Shaping a minibinder against a TraB/GumN family protein

The starting design is a 91-residue minibinder that lays several strands, a helix and a C-terminal tail against a mostly helical site on its target, a TraB/GumN family protein from Alphaproteobacteria. All structures and effects on binding described here are computed rather than measured, so they may be mistaken.

Target sequence: MKPFKMLAGGIIAATLLVGTASADPTLWHIQDEDSDIYVFGTVHILRPGIEWQTEEVMSAFDAADTVYFEAPVNDPAQASSMQQAVLANAMNPAGVTLSSLVSEETWALIEEFAPQVGFSAAQLESLRPWIATVQLSVGFIVASGYNPESGVEATLWPMANDAGKTLAYFETVQEQIGFFADLPQDVEVRLLEETMAEFEASPDQIDTLVTSWANGDQAAIDAVMNGQMRADAPEVHDVIIVQRNQRWVEEIENILDGSGTVFIAVGSGHLPGEQGVISLLRDRGIEISGP

Starting binder sequence: MVDFDPRPRFFVIYFFRDGDDVVMVVKGRNGRQIVFVRDEDGDIEVYVYREDDDDDFDEEAFDELDDDDEEFAEEAYRFSFKDFFAYRLFI

Here is the predicted structure of the unmutated complex.
């Protein structure tokens, strides 16, 4: 009796892991009289062994004349603009320390976590909270076994460029940096504090995201990417997700007024939920195939 | 994406002030470092270092590019932060 119960528990867990091996990331389709728009939710980071380039996704991509990304961050010609935007906005005013801006609890988390990812907490003291968030997040990605240089956009952008497709973007590099760099200081601090709390509370959150994405599970993607930020730091979620989604929906309507085939590749956290791009488009009366 | 290319990739960034200048150090996987210095006028200079046994960048030392580092420096000018914003900025 006892060995069977232990084996059954272990067998059930192993069976569930095997049953989630195939990838079927979600593709939405919007069609009118003379337009086809495909919307593909991405993950910006991946690891080997996830076969996400399904026939459905790649057929839609290949058919597109125009490919939209969030911003031209994979375009080498934009590197100087991004360097300028980051360097202009990275540092606290002289004499202001990161430890003075955050709670004691958050600073303790930073002191514990930073050495695990290659920083001393002291090295972060001159940084504004938003850029410290970025650096600690890269460390978390690497510590989770993921490569921050890999992802869906890192694959699709060169393919679109090499195929001679029109490359279009919802945002400039300056706008993307500005969503963080132009936060009021109290909101910028909240971003860092919430991010560190999430790292501690959910060390597997990147695995959960990538698995949920590979399974096409929109509710799980929304829960991982948006759920806690929406509840605990709604001001951050509003700037980083909700306001951007509202702008993107307006641009997508303009695309529909035109003609041709368009493939849109954006971060998966933007698509599910009541404030996601898909729901916002449906609220405007646009019929969309997909969940 | 699977990384099949052994070329250096950037994975560590830190920043500090040197007087009125903002200094950013980017570390590559192969022990090379790229140092960006933004002066008070907004002009950026780029320097390339080879990481030695200590692995630490001397924050007070800056070298100009040399001929041995020209290929790496060209890659450094294309550094766009895309890999460092992947988790939060582009979600």
């Amino acid at each position: 009796m006892k060995p069977f119960k232990m084996l059954a528990g272990g067998i059930i867990a192993a069976t569930l892991l095997v049953g989630t091996a195939s990838a079927d990331p979600t593709l939405w389709h919007i069609q009118d009289e003379d337009s086809d728009i495909y919307v593909f939710g991405t993950v910006h980071i991946l690891r080997p062994g996830i076969e996400w380039q399904t026939e459905e996704v790649m057929s839609a991509f290949d058919a597109a004349d125009t490919v939209y990304f969030e911003a031209p961050v994979n375009d080498p010609a934009q590197a100087s603009s991004m360097q300028q935007a980051v360097l202009a906005n990275a540092m606290n005013p002289a004499g202001v320390t990161l430890s003075s801006l955050v709670s004691e609890e958050t600073w303790a988390l930073i002191e514990e976590f930073a050495p695990q990812v290659g920083f001393s907490a002291a090295q972060l003291e001159s940084l504004r909270p938003w850029i410290a968030t970025v650096q600690l997040s890269v460390g978390f990605i690497v510590a989770s076994g993921y490569n921050p240089e890999s992802g869906v956009e890192a694959t699709l952008w060169p393919m679109a460029n090499d195929a001679g497709k029109t490359l279009a973007y919802f945002e400039t590099v300056q706008e993307q940096i500005g969503f963080f760099a132009d936060l009021p200081q109290d909101v910028e601090v909240r971003l860092l504090e919430e991010t560190m709390a999430e790292f501690e509370a959910s060390p597997d959150q990147i695995d959960t995201l990538v698995t949920s994405w590979a399974n096409g599970d929109q509710a799980a993607i929304d829960a991982v990417m948006n759920g806690q930020m929406r509840a605990d730091a709604p001001e951050v979620h509003d700037v980083i997700i909700v306001q951007r989604n509202q702008r993107w929906v307006e641009e997508i309507e303009n695309i529909l007024d035109g003609s041709g085939t368009v493939f849109i590749a954006v971060g998966s956290g933007h698509l599910p939920g009541e404030q996601g791009v898909i729901s916002l488009l449906r609220d405007r009366g646009i019929e969309i195939s997909g969940p | 994406m699977v990384d099949f290319d052994p070329r250096p990739r950037f994975f560590v960034i830190y920043f500090f002030r040197d007087g009125d200048d903002v200094v950013m150090v980017v570390k590559g996987r192969n022990g090379r470092q790229i140092v960006f210095v933004r002066d008070e006028d907004g002009d950026i200079e780029v320097y390339v270092y080879r990481e030695d046994d200590d692995d630490d960048f001397d924050e007070e030392a800056f070298d100009e590019l040399d001929d041995d580092d020209e290929e790496f420096a060209e890659e450094a000018y294309r550094f766009s932060f895309k890999d460092f914003f992947a988790y939060r900025l582009f979600i």

From the binder's first strand, Phe15 reaches a largely hydrophobic patch that includes target Val86, Leu87, Leu127 and Ile131. On the binder's helix, Phe81 and Phe85 cover target Met82 and Val86, while Phe84 meets target Val134 and Val138. The tail's backbone hydrogen-bonds to target His44 and His270. Every substitution below is in the binder and is made on the best design so far.

Round 1. What happens with Arg7Asp, in a loop near the N-terminus, and Arg78Ile, in the helix?

Result: The pair is predicted to impair binding greatly and is dropped. Arg7 has no stable partner, while Arg78 rests against target Pro76. Two positive charges go and a negative one arrives, but the variant cannot be placed reliably on the target, so contacts do not explain the loss.

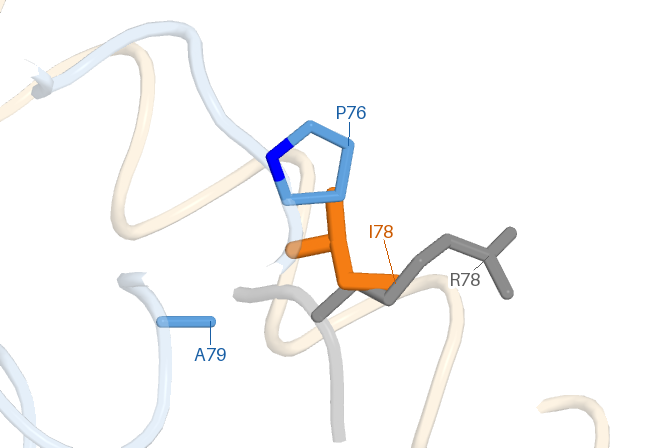
Arg78Ile near target Pro76 and Ala79, with the variant laid onto the earlier pose, the old side chain gray, the new one orange and target residues blue. The close-ups each come from a single predicted structure, whose polar contacts are dashed; the discussion ignores those that don't recur across predictions.

Round 2. How does Phe85Ser, in the helix, fare?

Result: It is predicted to impair binding, so Phe85 stays. The ring sits among target Met82, Val86, Trp130, Val134 and Ile177. A small, polar serine probably cannot fill this greasy pocket, though the variant has no dependable pose to confirm that.

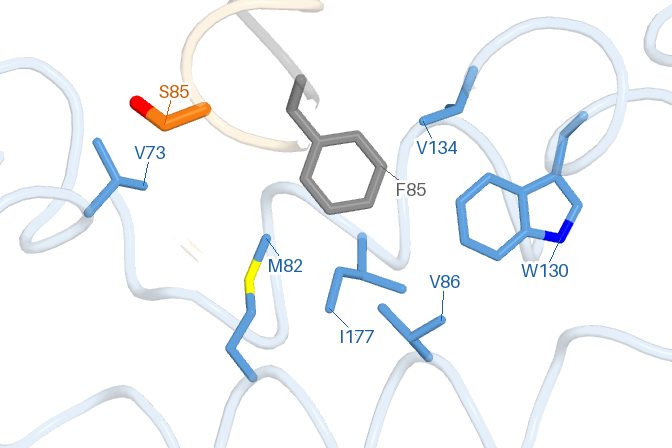
Phe85Ser among target Met82, Val86, Trp130, Val134 and Ile177.

Round 3. What do the helix substitutions Tyr77Phe and Phe81Met do together?

Result: They are predicted to improve binding, and both are carried forward. Position 77 trades a backbone hydrogen bond to target Gln83 for packing against Ala79, Met82 and Gln83. Met81 keeps target Met82 and Val86 but leaves Gln83. The pose shifts, bringing binder Tyr14 onto target Phe119 and taking binder Met24 off Leu87. A flexible methionine and the loss of a hydroxyl may help the helix settle, but their effects cannot be separated.

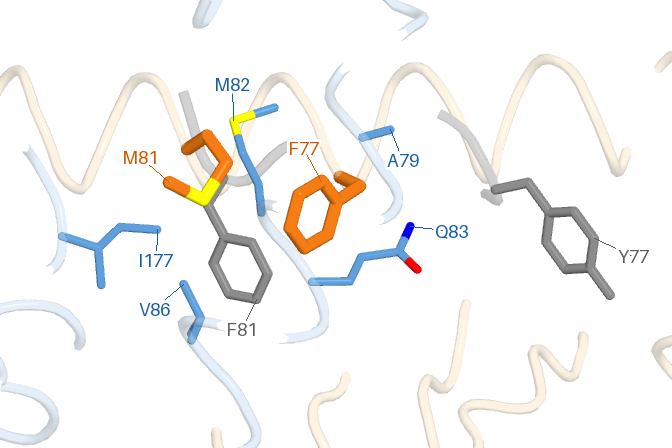
Tyr77Phe and Phe81Met beside target Ala79, Met82, Gln83 and Val86.

Round 4. Also in the helix, what follows from Phe77Met with Tyr87Ala?

Result: Binding is predicted to improve, making this the best design so far. Met77 keeps target Ala79 and Gln83 and exchanges Met82 for Ser80. Ala87 retains target Ser137 and adds Val138, and binder Arg38 gains a hydrogen bond to target Gln84. Neither ring seems necessary, although the gain belongs to the pair.

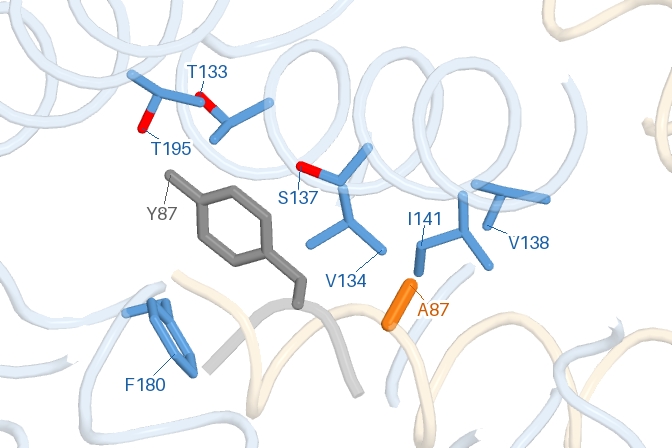
Tyr87Ala near target Val134, Ser137, Val138 and Ile141.

Round 5. What is the effect of Phe79Leu, in the helix?

Result: Predicted binding is about the same, and Phe79 is kept. The phenylalanine only grazes target Glu149, and leucine finds no lasting partner, which suggests that this position contributes little.

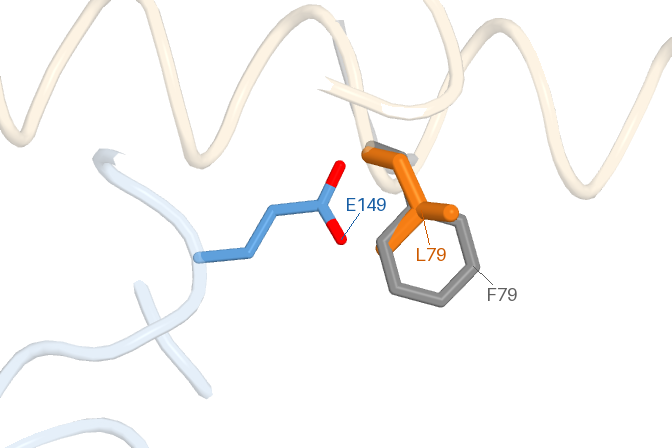
Phe79Leu beside target Glu149.

Round 6. How does the design respond to Phe84Ile, further along the helix?

Result: Little change in binding is predicted, so Phe84 remains. Its ring lies against target Val86, Ile131 and Val134, and isoleucine holds on to the valines while losing Ile131. Another hydrophobic side chain apparently serves here without being aromatic.

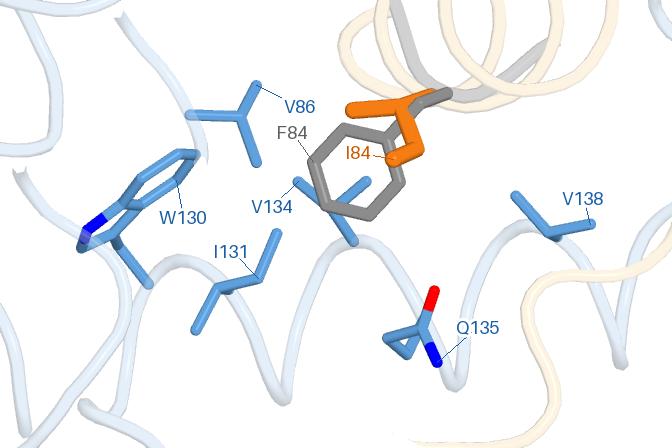
Phe84Ile among target Val86, Trp130, Ile131 and Val134.

Round 7. What if the helix takes Met81Trp?

Result: This is predicted to impair binding severely, and Met81 stays. Tryptophan meets target Met82, Gln83 and Val86, just as methionine now does, and even adds a hydrogen bond to the backbone of Ala79. However, binder Met77 loses target Ser80, and binder Arg78 loses Ala79. The bulky ring may disturb the seating of its neighbours.

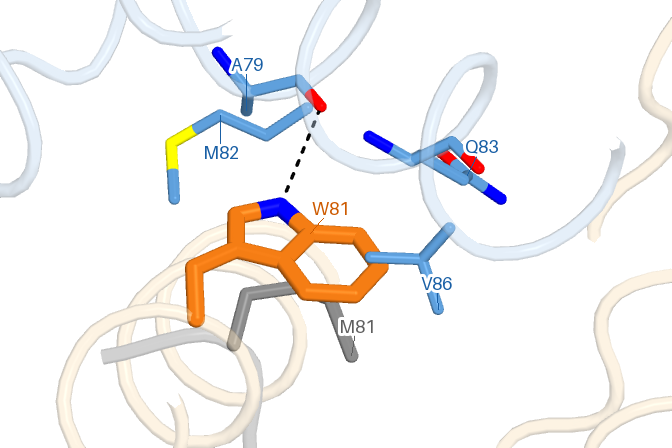
Met81Trp beside target Ala79, Met82, Gln83 and Val86.

Round 8. What comes of Phe85Leu in the helix with Leu89Val in the tail?

Result: Together they are predicted to impair binding, and neither is kept. Phe85 spans target Val73, Met82, Val86, Val173 and Ile177, whereas leucine reaches only Val73 and Met82. Position 89 touches target His44 either way. The emptier pocket at 85 is the likelier cause, though this round does not isolate it.

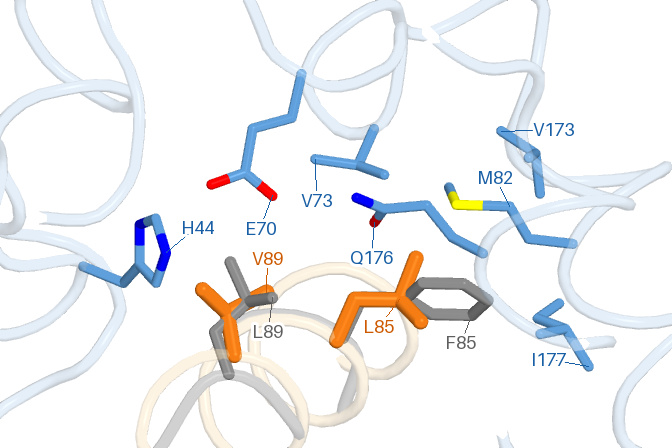
Phe85Leu and Leu89Val with target His44, Val73, Met82, Val173 and Ile177.

Round 9. At the tip of the tail, what does Ile91Leu do?

Result: It leaves predicted binding essentially unchanged and is not adopted. Isoleucine contacts target Thr133, Val134 and Leu191. Leucine keeps only Thr133, while binder Phe84 picks up target Trp130. The exact packing of the tip may matter little.

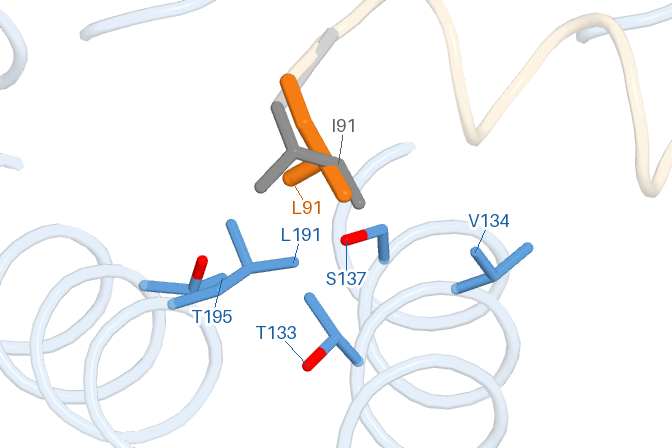
Ile91Leu near target Thr133, Val134 and Leu191.

Round 10. How do Met81Tyr and Lys82Leu, adjacent in the helix, turn out?

Result: The combination is predicted to impair binding sharply and is discarded. Tyrosine has the same partners as methionine, and Leu82 leans on target Asn74, which lysine only brushes. Elsewhere, binder Arg38 loses its hydrogen bond to target Gln84, and binder Phe84 leaves Val86. As with tryptophan, a rigid ring at 81 may unsettle the interface, but Lys82Leu could share the blame.

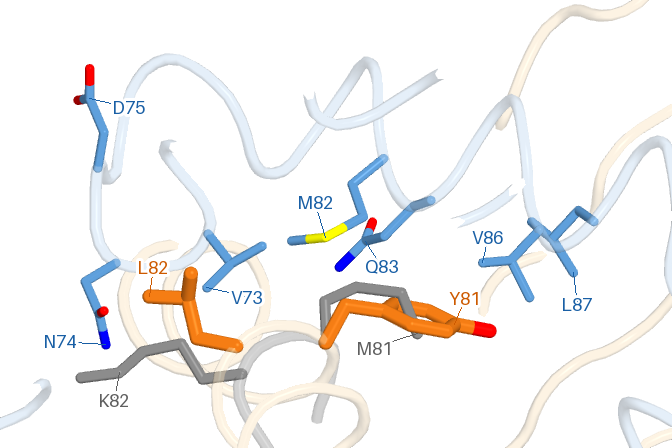
Met81Tyr and Lys82Leu with target Val73, Asn74, Met82, Gln83 and Val86.

Round 11. What about Arg7Thr in the N-terminal loop with Phe84Lys in the helix?

Result: These are predicted to impair binding greatly, so both are left behind. Arg7 now rests on target Val142, while threonine merely skims Asn147. Lys84 keeps target Ile131 and Val134 but loses Val86. Placing a charge among hydrophobic residues is probably costly, although the loop substitution may also contribute.

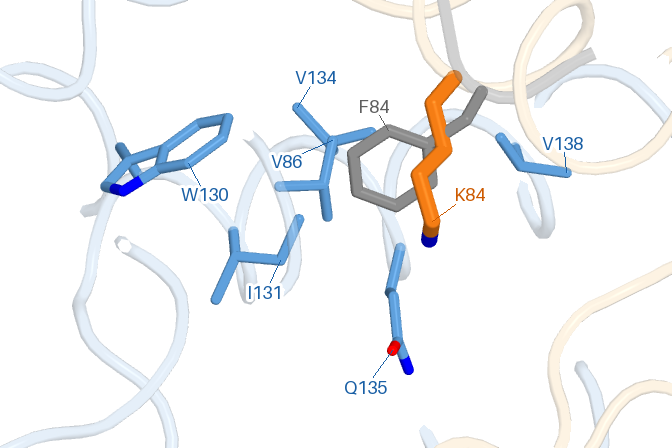
Phe84Lys among target Val86, Trp130, Ile131 and Val134.

Round 12. At the same helix position, what does Phe84His do alone?

Result: Histidine is predicted to impair binding severely, and Phe84 stays. It touches target Val86 and Val134 and loses Ile131, and the hydrogen bond from binder Arg38 to target Gln84 disappears. Isoleucine makes the same direct contacts with no clear penalty, so polarity is the likely problem: histidine's nitrogens need partners that valines' side chains cannot supply.

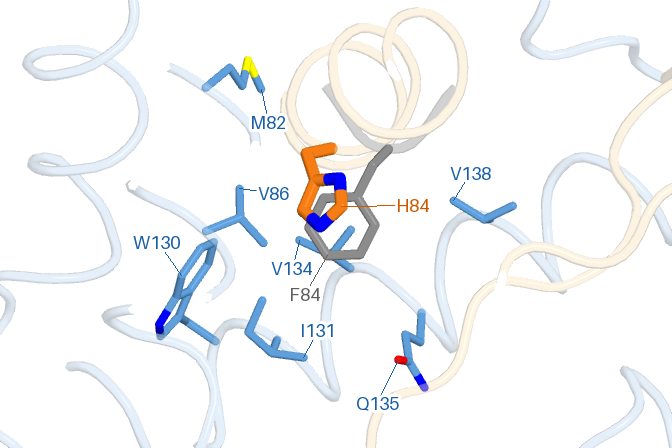
Phe84His among target Met82, Val86, Ile131 and Val134.

Round 13. Where does Ala86Val, near the end of the helix, lead?

Result: The substitution is predicted to impair binding and is set aside. Alanine lightly touches target His44 and Pro148, and valine presses more fully on both. Those contacts do not explain the loss, though valine's branched side chain may crowd the spot and generally suits helices less well.

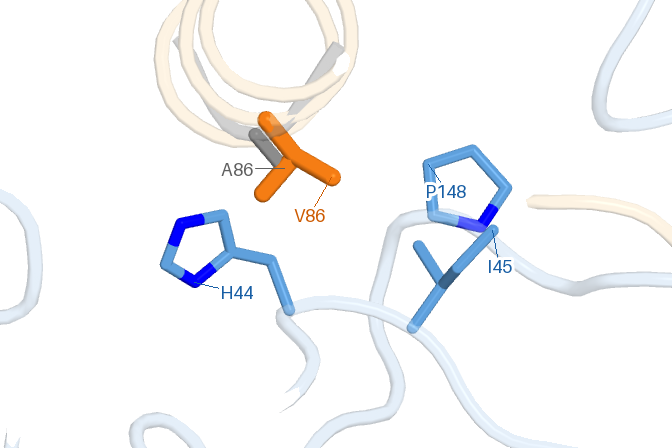
Ala86Val beside target His44, Ile45 and Pro148.

Round 14. How does Phe85Ile, in the helix, compare?

Result: Isoleucine is predicted to impair binding by a wide margin, so Phe85 is retained. Like leucine, it keeps target Val73 and Met82 but gives up Val86, Val173 and Ile177. Taken with the serine and leucine variants, this suggests that the pocket needs the ring's size and reach as well as its hydrophobicity.

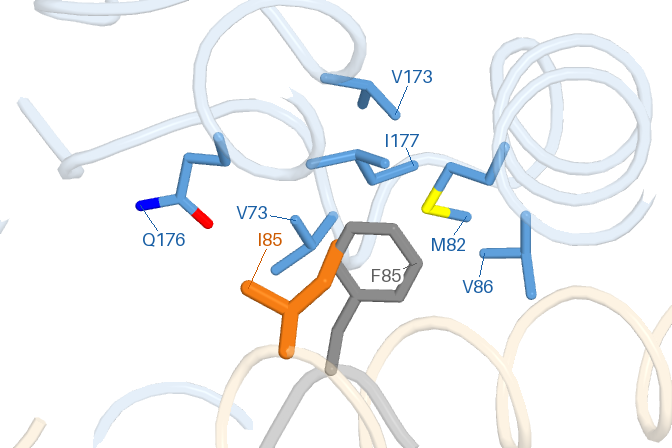
Phe85Ile among target Val73, Met82, Val86, Val173 and Ile177.

Round 15. What happens when the tail carries Phe90Glu and Ile91Phe?

Result: Predicted binding hardly moves, and the pair is not taken up. Position 90 leaves target Ile206 and Leu209 and puts its new negative charge near Glu70. Position 91 moves from target Thr133, Val134 and Leu191 to Ile141 and Ile206. The tail seems able to rearrange, with the new ring perhaps standing in for the lost one.

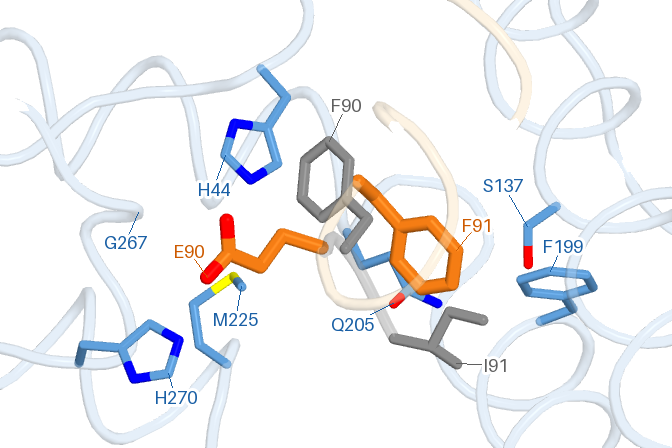
Phe90Glu and Ile91Phe near target His44, Ser137, Met225 and His270, with the old binder laid onto the new pose.

Round 16. What is the outcome of Phe36Ala, in the third strand, with Ile91Leu in the tail?

Result: This pairing is predicted to impair binding and is not kept. Phe36 lies against target Gln83, whereas alanine scarcely reaches Gln83 and Leu87. Position 91 leaves its usual partners for target Met225. Since Ile91Leu alone is about neutral, losing the ring at 36 is the probable cause.

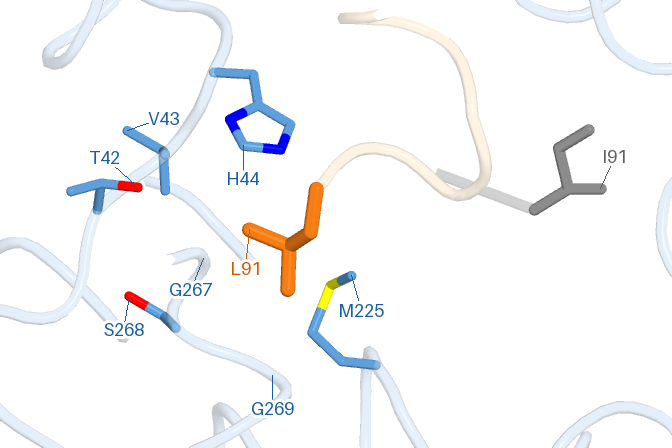
Ile91Leu near target His44, Met225 and Ser268, with the old binder laid onto the new pose.

Round 17. Just past the helix, what does Arg88Phe do?

Result: It is predicted to improve binding and is carried forward. Arginine hydrogen-bonds to target Gln176 and touches Phe180. Phenylalanine gives up that bond, keeps Phe180 and adds Thr133 and Val134. Binder Asp83 also no longer sits close to the like-charged target Glu149. This largely nonpolar surface appears to suit a ring better than a charged group.

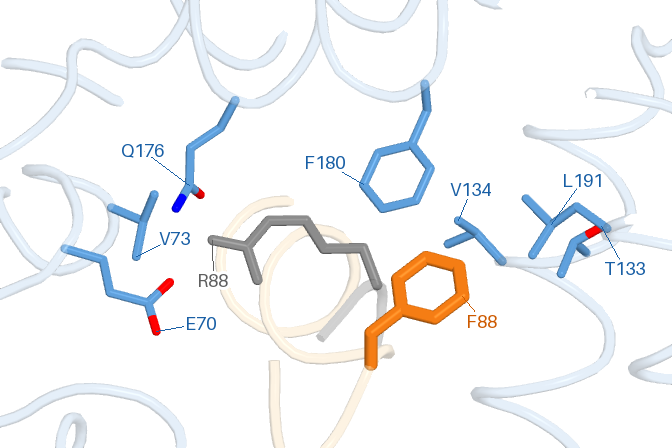
Arg88Phe among target Thr133, Val134, Gln176 and Phe180.

The best design overall comes from round 17 and differs from the start by Tyr77Met, Phe81Met, Tyr87Ala and Arg88Phe. Together these are predicted to improve binding greatly, and the interface is modelled with confidence.

Final binder sequence: MVDFDPRPRFFVIYFFRDGDDVVMVVKGRNGRQIVFVRDEDGDIEVYVYREDDDDDFDEEAFDELDDDDEEFAEEAMRFSMKDFFAAFLFI

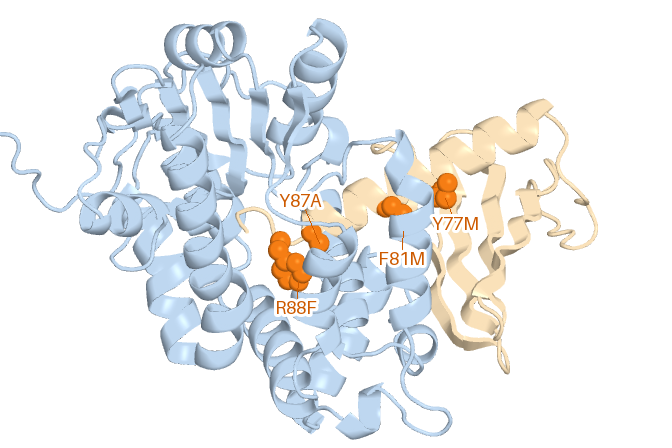
The whole final complex, with the target pale blue, the binder pale orange and the side chains that differ from the start as orange spheres.

Against this target, the predictions favor a binder helix with a closely fitted hydrophobic face. Position 85 does best with phenylalanine, which reaches from target Met82 and Val86 to Val173 and Ile177. Position 84 accepts phenylalanine or isoleucine against target Val86 and Val134, and position 88 prefers phenylalanine to arginine beside target Phe180. Position 86 does better with alanine than valine. Flexible methionines at 77 and 81 and a small alanine at 87 are also favored, though each arrives as part of a pair.

On the binder's strands, the predictions support keeping Phe36 against target Gln83. Binder Phe15 and Arg38 also engage the target around Leu87, but neither is varied. Binder positions 79, 90 and 91 appear more forgiving. The things to avoid are polar or charged side chains at 84, smaller ones at 85, and tryptophan and probably tyrosine at 81. Replacing binder Arg7 also calls for caution, since both variants that do so fare far worse, although neither isolates it.